Substitutions in a minibinder against an antibiotic biosynthesis monooxygenase

The target was an antibiotic biosynthesis monooxygenase from Actinomycetota, or possibly one domain of it.

Target sequence: MDPLYLVAVIKPKAEGAATVREFLDSMIAATRDEDGCEMYDLVVGDDDPSTWLMIEKWSSREHWDAHMVTPHVAKGNEALAGLLREPTELRFYSAK

Starting binder sequence: MRAEEEIERLVALYEMFFEKREEVYAAWYERSVAKAIAEGKSAGEILEAERRIERSYDRYARNLMEVFFEDLQAILRAAEEEEER

Predicted complex (target, then binder):
Amino acid sequence: MDPLYLVAVIKPKAEGAATVREFLDSMIAATRDEDGCEMYDLVVGDDDPSTWLMIEKWSSREHWDAHMVTPHVAKGNEALAGLLREPTELRFYSAK
Amino acid sequence: MRAEEEIERLVALYEMFFEKREEVYAAWYERSVAKAIAEGKSAGEILEAERRIERSYDRYARNLMEVFFEDLQAILRAAEEEEER
């Protein structure tokens, strides 16, 4: 299977950051238990701490497709609406 | 009643998740088999790929039901607390 790499760019509003972090912590725990989740790490930019990145690796594109139809993703996306400066951006990468 | 309406919405939402799951896994299975044939994989290799997809499918189905019941319990507990006030 061809692994999938992606980065989700998350830009919380300053006043919503603590709430966003709580939802992300719950989503991280649920996501790491999913089949095919190999990496799901929240990081911040040293040069721009107001932008957070979710660094993800999945065993295949199909594992990620299944992840996207889970309740924890849908609930997280709904809860974060209005708390972000911009909609979450997804950037996809391939190995080599 | 809010609880009744919330339960109806919960059921509809999870029916959608089950339907989407079927679509995603059907497509995954079809692509996996087609790729294996094009690559000249053995019958044993094809069977192993199918079993990996089936394990993922079963795990997802169990998780989906578990989360549904957790959500249902939350609605029912909230309704019970409102009655006690």
């Amino acid at each position: 299977m061809d692994p999938l790499y992606l980065v989700a760019v998350i830009k919380p509003k300053a006043e919503g950051a603590a709430t966003v972090r709580e939802f992300l912590d719950s989503m991280i725990a649920a996501t790491r238990d999913e089949d095919g989740c190999e990496m799901y790490d929240l990081v911040v930019g040293d040069d721009d701490p107001s932008t957070w990145l979710m660094i993800e690796k999945w065993s295949s594109r199909e594992h990620w497709d299944a992840h996207m139809v889970t309740p924890h993703v849908a609930k997280g996306n709904e809860a974060l609406a209005g708390l972000l400066r911009e909609p979450t951006e997804l950037r996809f990468y391939s190995a080599k | 009643m809010r609880a009744e309406e919330e339960i109806e919405r919960l059921v509809a939402l999870y029916e959608m998740f089950f339907e989407k799951r079927e679509e995603v896994y059907a497509a995954w299975y079809e692509r996996s088999v087609a790729k294996a044939i094009a690559e000249g994989k053995s019958a044993g290799e094809i069977l192993e790929a199918e079993r990996r997809i089936e394990r993922s499918y079963d795990r997802y189905a169990r998780n989906l039901m578990e989360v549904f019941f957790e959500d249902l319990q939350a609605i029912l507990r909230a309704a019970e607390e409102e009655e006690e006030r």

All the structures and binding outcomes that follow came from computation, and none was measured.

1. We began with D71L in the starting binder, our first baseline, and it likely disfavored complex formation by a large margin. D71, on the binder's second helix, had formed a salt bridge with target K75. With leucine there, the complex could no longer be modelled with confidence. Leucine is close to aspartate in size but uncharged, so the lysine had presumably lost a partner it needed. We kept the baseline.

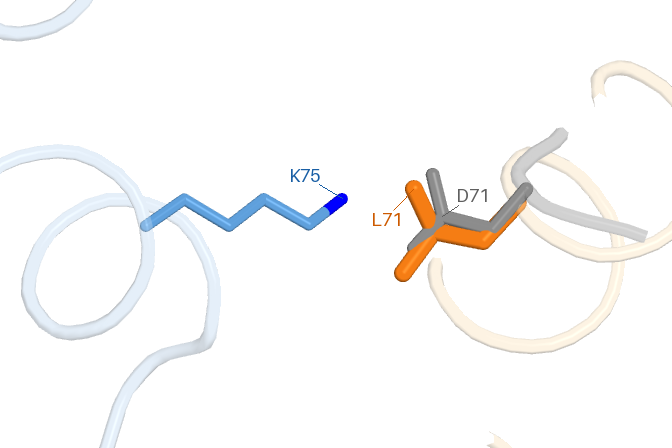
D71L near target K75, with the variant laid onto the earlier design's pose, the old side chain in gray, the new one in orange and target residues in blue. In every panel, a dashed line is a polar contact in that particular model; some don't hold up in repeat predictions, and the text doesn't count them.

2. Next came V67F, for which the predicted affinity was much weaker. V67, a turn earlier on the same helix, had rested against target P71, and the variant had no reliable placement on the target. A phenyl ring needs considerably more room than valine, and this baseline may not have accommodated it. Valine stayed.

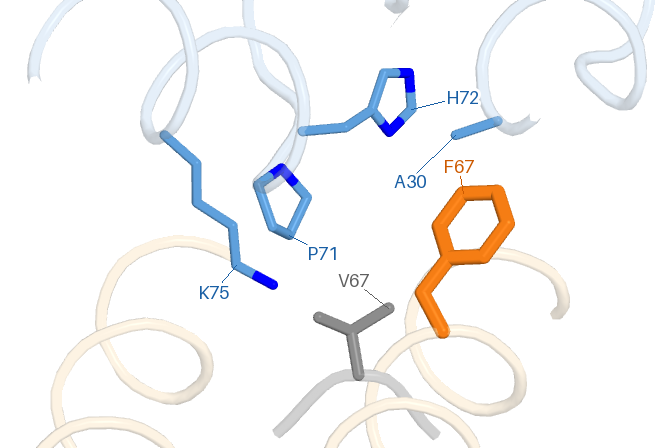
V67F with target A30, P71, H72 and K75.

3. When E84R was introduced into the baseline, predicted binding was weakened. E84, near the binder's C-terminus, had made no steady contact with the target, yet reversing its charge left the binding arrangement uncertain. The contacts did not explain this result, and the substitution was dropped.

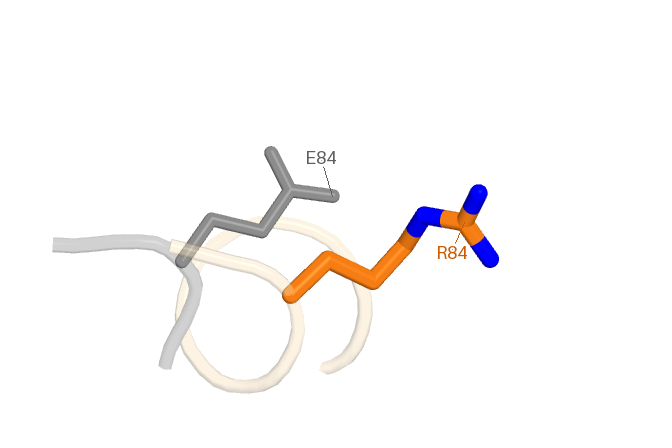
E84R, with no target residue close enough to be drawn.

4. The pair K35H and S56H likely made complex formation much less favorable. Binder K35, on the first helix, had formed a salt bridge with target D2, while binder S56, on the second, had sat against target D35 and hydrogen-bonded to it. The variant gave no trustworthy complex. Histidine is mostly uncharged at neutral pH and bulkier than serine, so either interaction could have suffered, but we could not tell which. Neither substitution was kept.

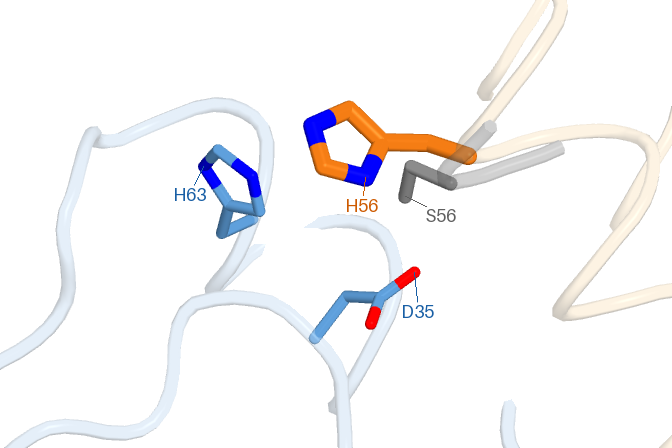
S56H with target D35 and H63.

5. For S56R together with V67F, the computed affinity fell sharply. Where binder S56 had met target D35 and binder V67 had met target P71, no dependable contacts could now be assigned. Arginine might seem a natural partner for an aspartate, but binder R59 already paired with target D35. Since V67F alone had caused a large setback in this baseline, the variant said little about arginine itself. The baseline stood.

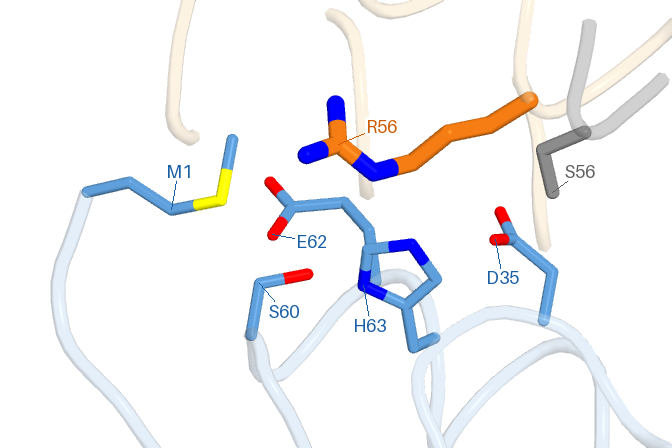
S56R with target M1, D35, S60, E62 and H63.

6. With Y14E and Y25G both introduced, binding was predicted to be greatly weakened. On the binder's first helix, Y14 had lain against target P71 and Y25 against target A66, and without them the model found no convincing fit. Glutamate puts a charge beside a nonpolar proline ring, while glycine removes the side chain and tends to destabilize helices. Either could have been responsible, and both tyrosines were retained.

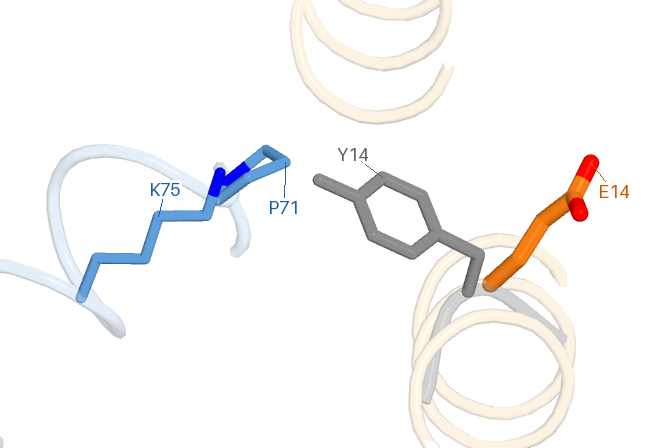
Y14E near target P71 and K75, with the variant laid onto the earlier design's pose.

7. Y25I combined with Y60F likely disfavored the complex strongly. Binder Y25 had covered target A66, while binder Y60 had contacted target V69 and T70 and hydrogen-bonded to the backbone of V69. The variant could not be positioned reliably. Phenylalanine lacks the hydroxyl for that bond, and isoleucine has less reach than tyrosine, so nonpolar character alone was apparently insufficient at one or both sites. We discarded the pair.

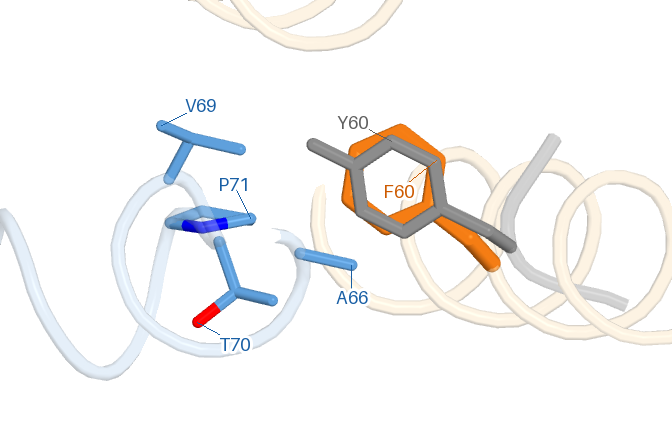
Y60F with target A66, V69, T70 and P71.

8. In the case of V24I, the expected affinity was far lower. V24, on the binder's first helix, had fitted against target D65 and A66. Isoleucine adds only one carbon, yet the model no longer settled on a credible complex. That suggested little spare room at this spot, and we stayed with valine.

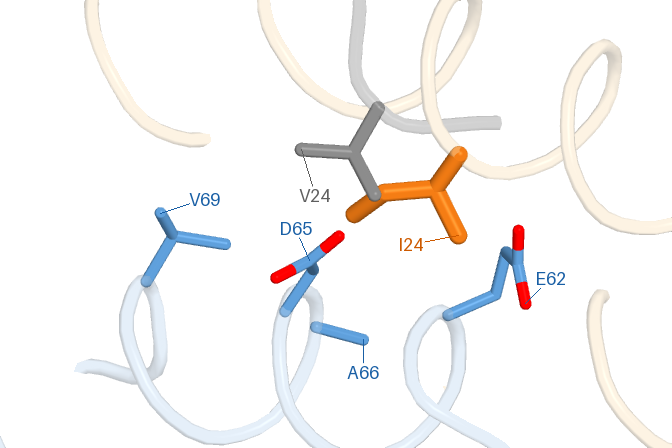
V24I with target E62, D65, A66 and V69.

9. When F17D went into the baseline, modelled binding became much weaker. F17, also on the binder's first helix, had spread across target V69, T70, P71 and A74. With aspartate, the binder's placement became uncertain. This patch is largely nonpolar and offers no positive partner, so burying a carboxylate there was probably costly. The substitution was not carried forward.

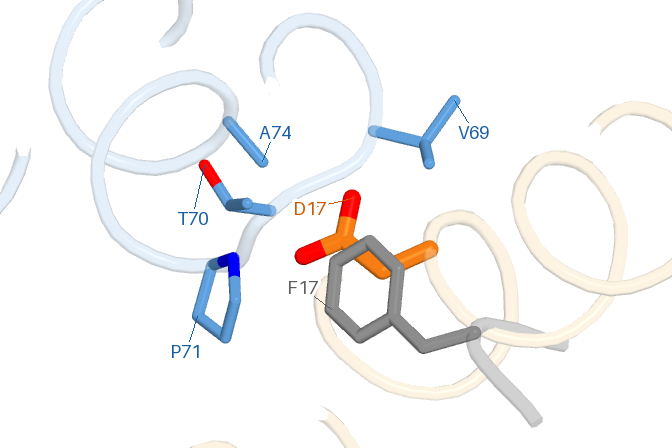
F17D with target V69, T70, P71 and A74.

10. F17V likely favored complex formation. Valine kept contact with target T70 and P71 but gave up the ring's contacts with V69 and A74. Elsewhere, binder L13 reached target K75 and binder V24 reached target V69, while binder V67 lost touch with target P71. We inferred that a smaller, still nonpolar side chain let the helices settle differently against the target. This variant became the baseline.

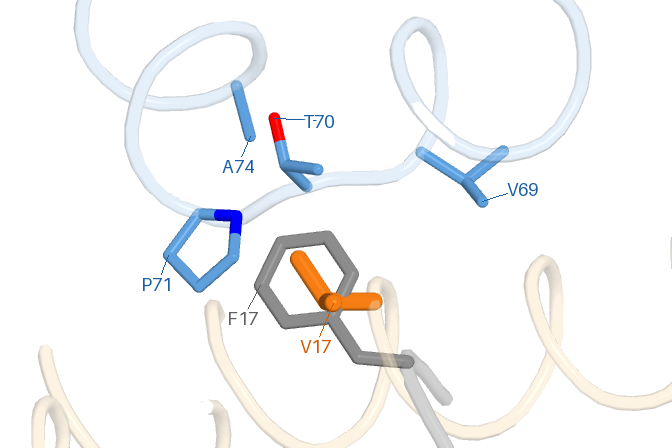
F17V with target V69, T70, P71 and A74.

11. As for L64M, it improved the predicted affinity. L64, on the binder's second helix, had leaned against target P71, and methionine did the same. Its unbranched, flexible side chain may have followed the proline ring more closely, although the unchanged contacts could not show this. M64 joined V17 in the new baseline.

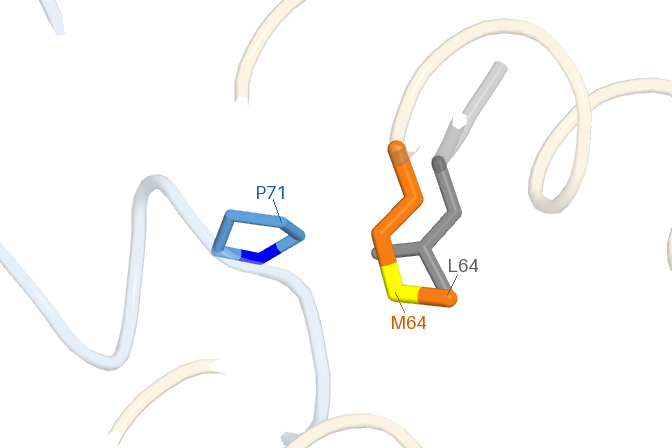
L64M with target P71.

12. When D71E was made in that baseline, binding was computed to be weaker. Glutamate preserved the salt bridge that binder D71 had made with target K75, and binder V24 picked up a contact with target A66. The contacts therefore gave no clear reason for the decline. Taken with the leucine variant, it suggested that both charge and length mattered, perhaps because a longer side chain is costlier to hold in place. We kept aspartate.

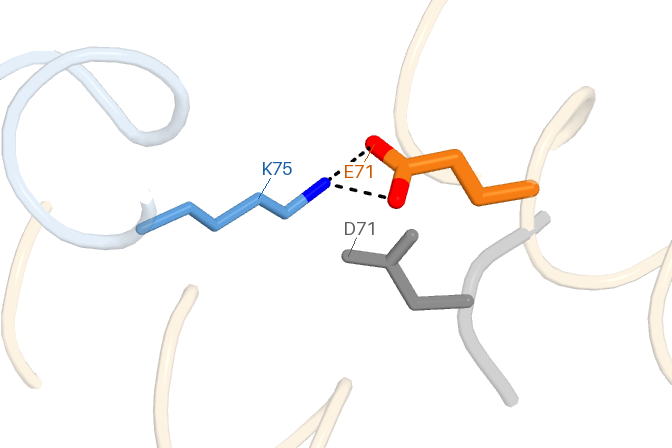
D71E with target K75.

13. The reversion V17F likely disfavored complex formation to a large degree. Binder V17 had been seated against target T70 and P71, and restoring the ring left no well-defined complex. The starting design had accommodated phenylalanine, and this variant differed from it only by M64. The two side chains may have competed for space around target P71. V17 remained.

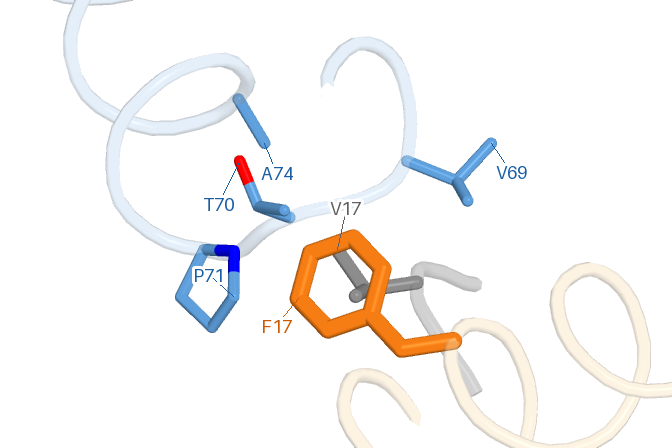
V17F with target V69, T70, P71 and A74.

14. With K20F, the predicted affinity dropped steeply. K20, on the binder's first helix, had lain against target V69. Phenylalanine did so too, and binder V24 gained a contact with target A66, so no lost contact accounted for the result. Possibly lysine suited the site because its flexible chain could touch the valine while its charged tip stayed in water. The baseline was unchanged.

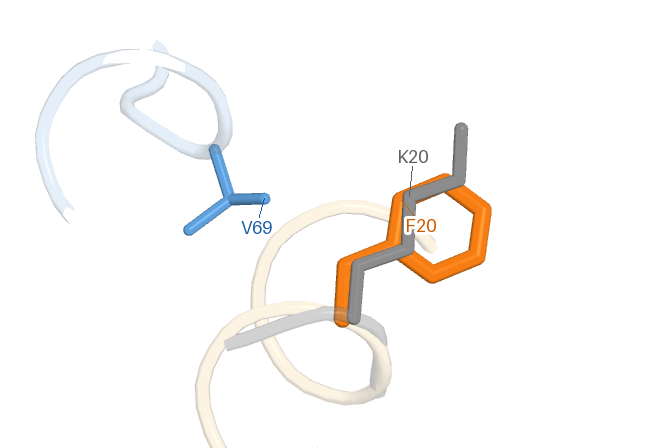
K20F with target V69.

15. Once V17Y was introduced, binding was expected to be much weaker. Where valine had touched target T70 and P71, tyrosine touched P71 and A74. Binder L13 lost a contact it had by then with target A74, and binder V24 gained one with target A66. As with phenylalanine, the ring was probably too bulky to allow the fit that valine permitted. We again kept V17.

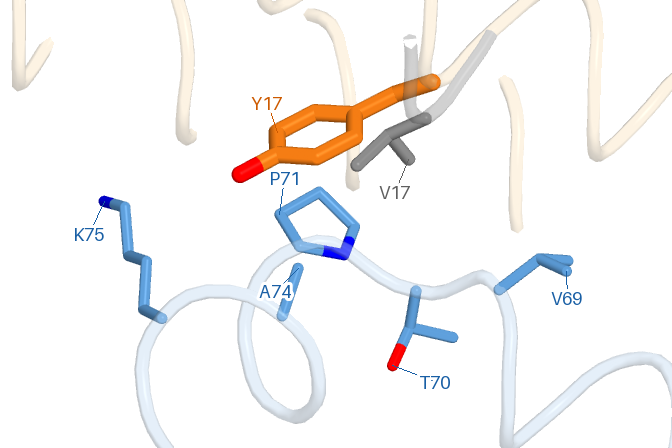
V17Y with target V69, T70, P71, A74 and K75.

16. R21S together with V67F likely favored complex formation. Binder R21 had rested on target V69, which serine only grazed. Binder V67 had just brushed target K75, whereas phenylalanine nestled against target A30, P71 and H72. Binder N63 also gained a hydrogen bond to the backbone of target D33, while binder L13 lost its contact with target A74. V67F had fared badly in the starting design, so V17, M64, S21 or some combination may have let the ring fit. Neither new substitution was tried alone in this baseline, so the credit went to the pair, and both were kept.

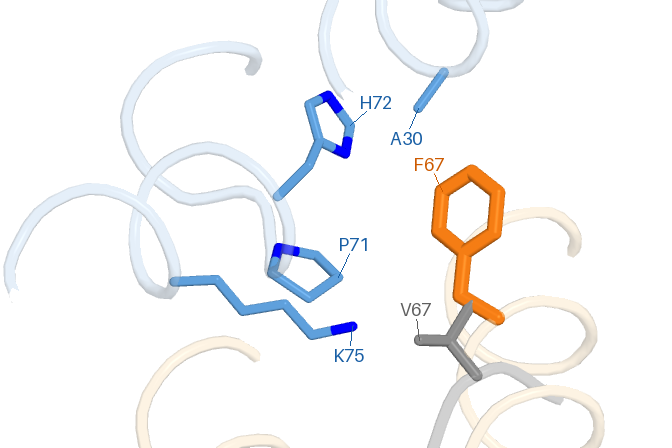
V67F with target A30, P71, H72 and K75.

That last variant was the best overall, carrying F17V, R21S, L64M and V67F. Its interface was modelled with confidence, and its predicted binding was far better than that of the starting design.

Final binder sequence: MRAEEEIERLVALYEMVFEKSEEVYAAWYERSVAKAIAEGKSAGEILEAERRIERSYDRYARNMMEFFFEDLQAILRAAEEEEER

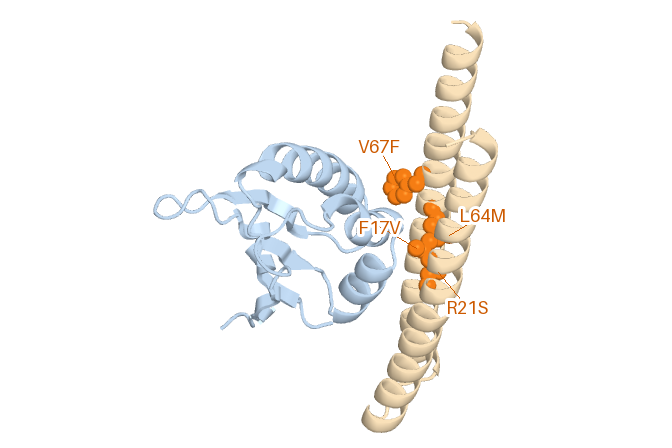
The whole final complex, with the target in pale blue, the binder in pale orange and the side chains that differ from the start as orange spheres.

So what did this target want from a binder? The predictions favored closely fitted nonpolar contact around target V69, T70 and P71. That meant a small nonpolar residue at binder position 17, methionine at 64 and, in the company of those and S21, phenylalanine at 67 reaching toward target A30 and H72. Binder Y14 and Y60 completed this patch, with Y60 also hydrogen-bonding to the target backbone. Alongside them, binder K20 and a compact V24 met target V69, Y25 covered target A66, and W28 lay against target E62 and H63.

Around that core, the favored design had complementary polar groups. A short acidic residue at binder position 71 paired with target K75, binder R31 with target E62 and D65, and binder S56 and R59 with target D35. Binder R59 and N63 also bonded to the backbone of target D33. Several of these roles rested on modelled contacts or paired substitutions alone.

The predictions argued against an acidic or aromatic residue at binder position 17, phenylalanine at 20, extra bulk at 24, and removing or lengthening the acid at 71. They also favored judging a large side chain together with its neighbors, since the same ring at position 67 belonged both to variants with much weaker predicted binding and to the best design.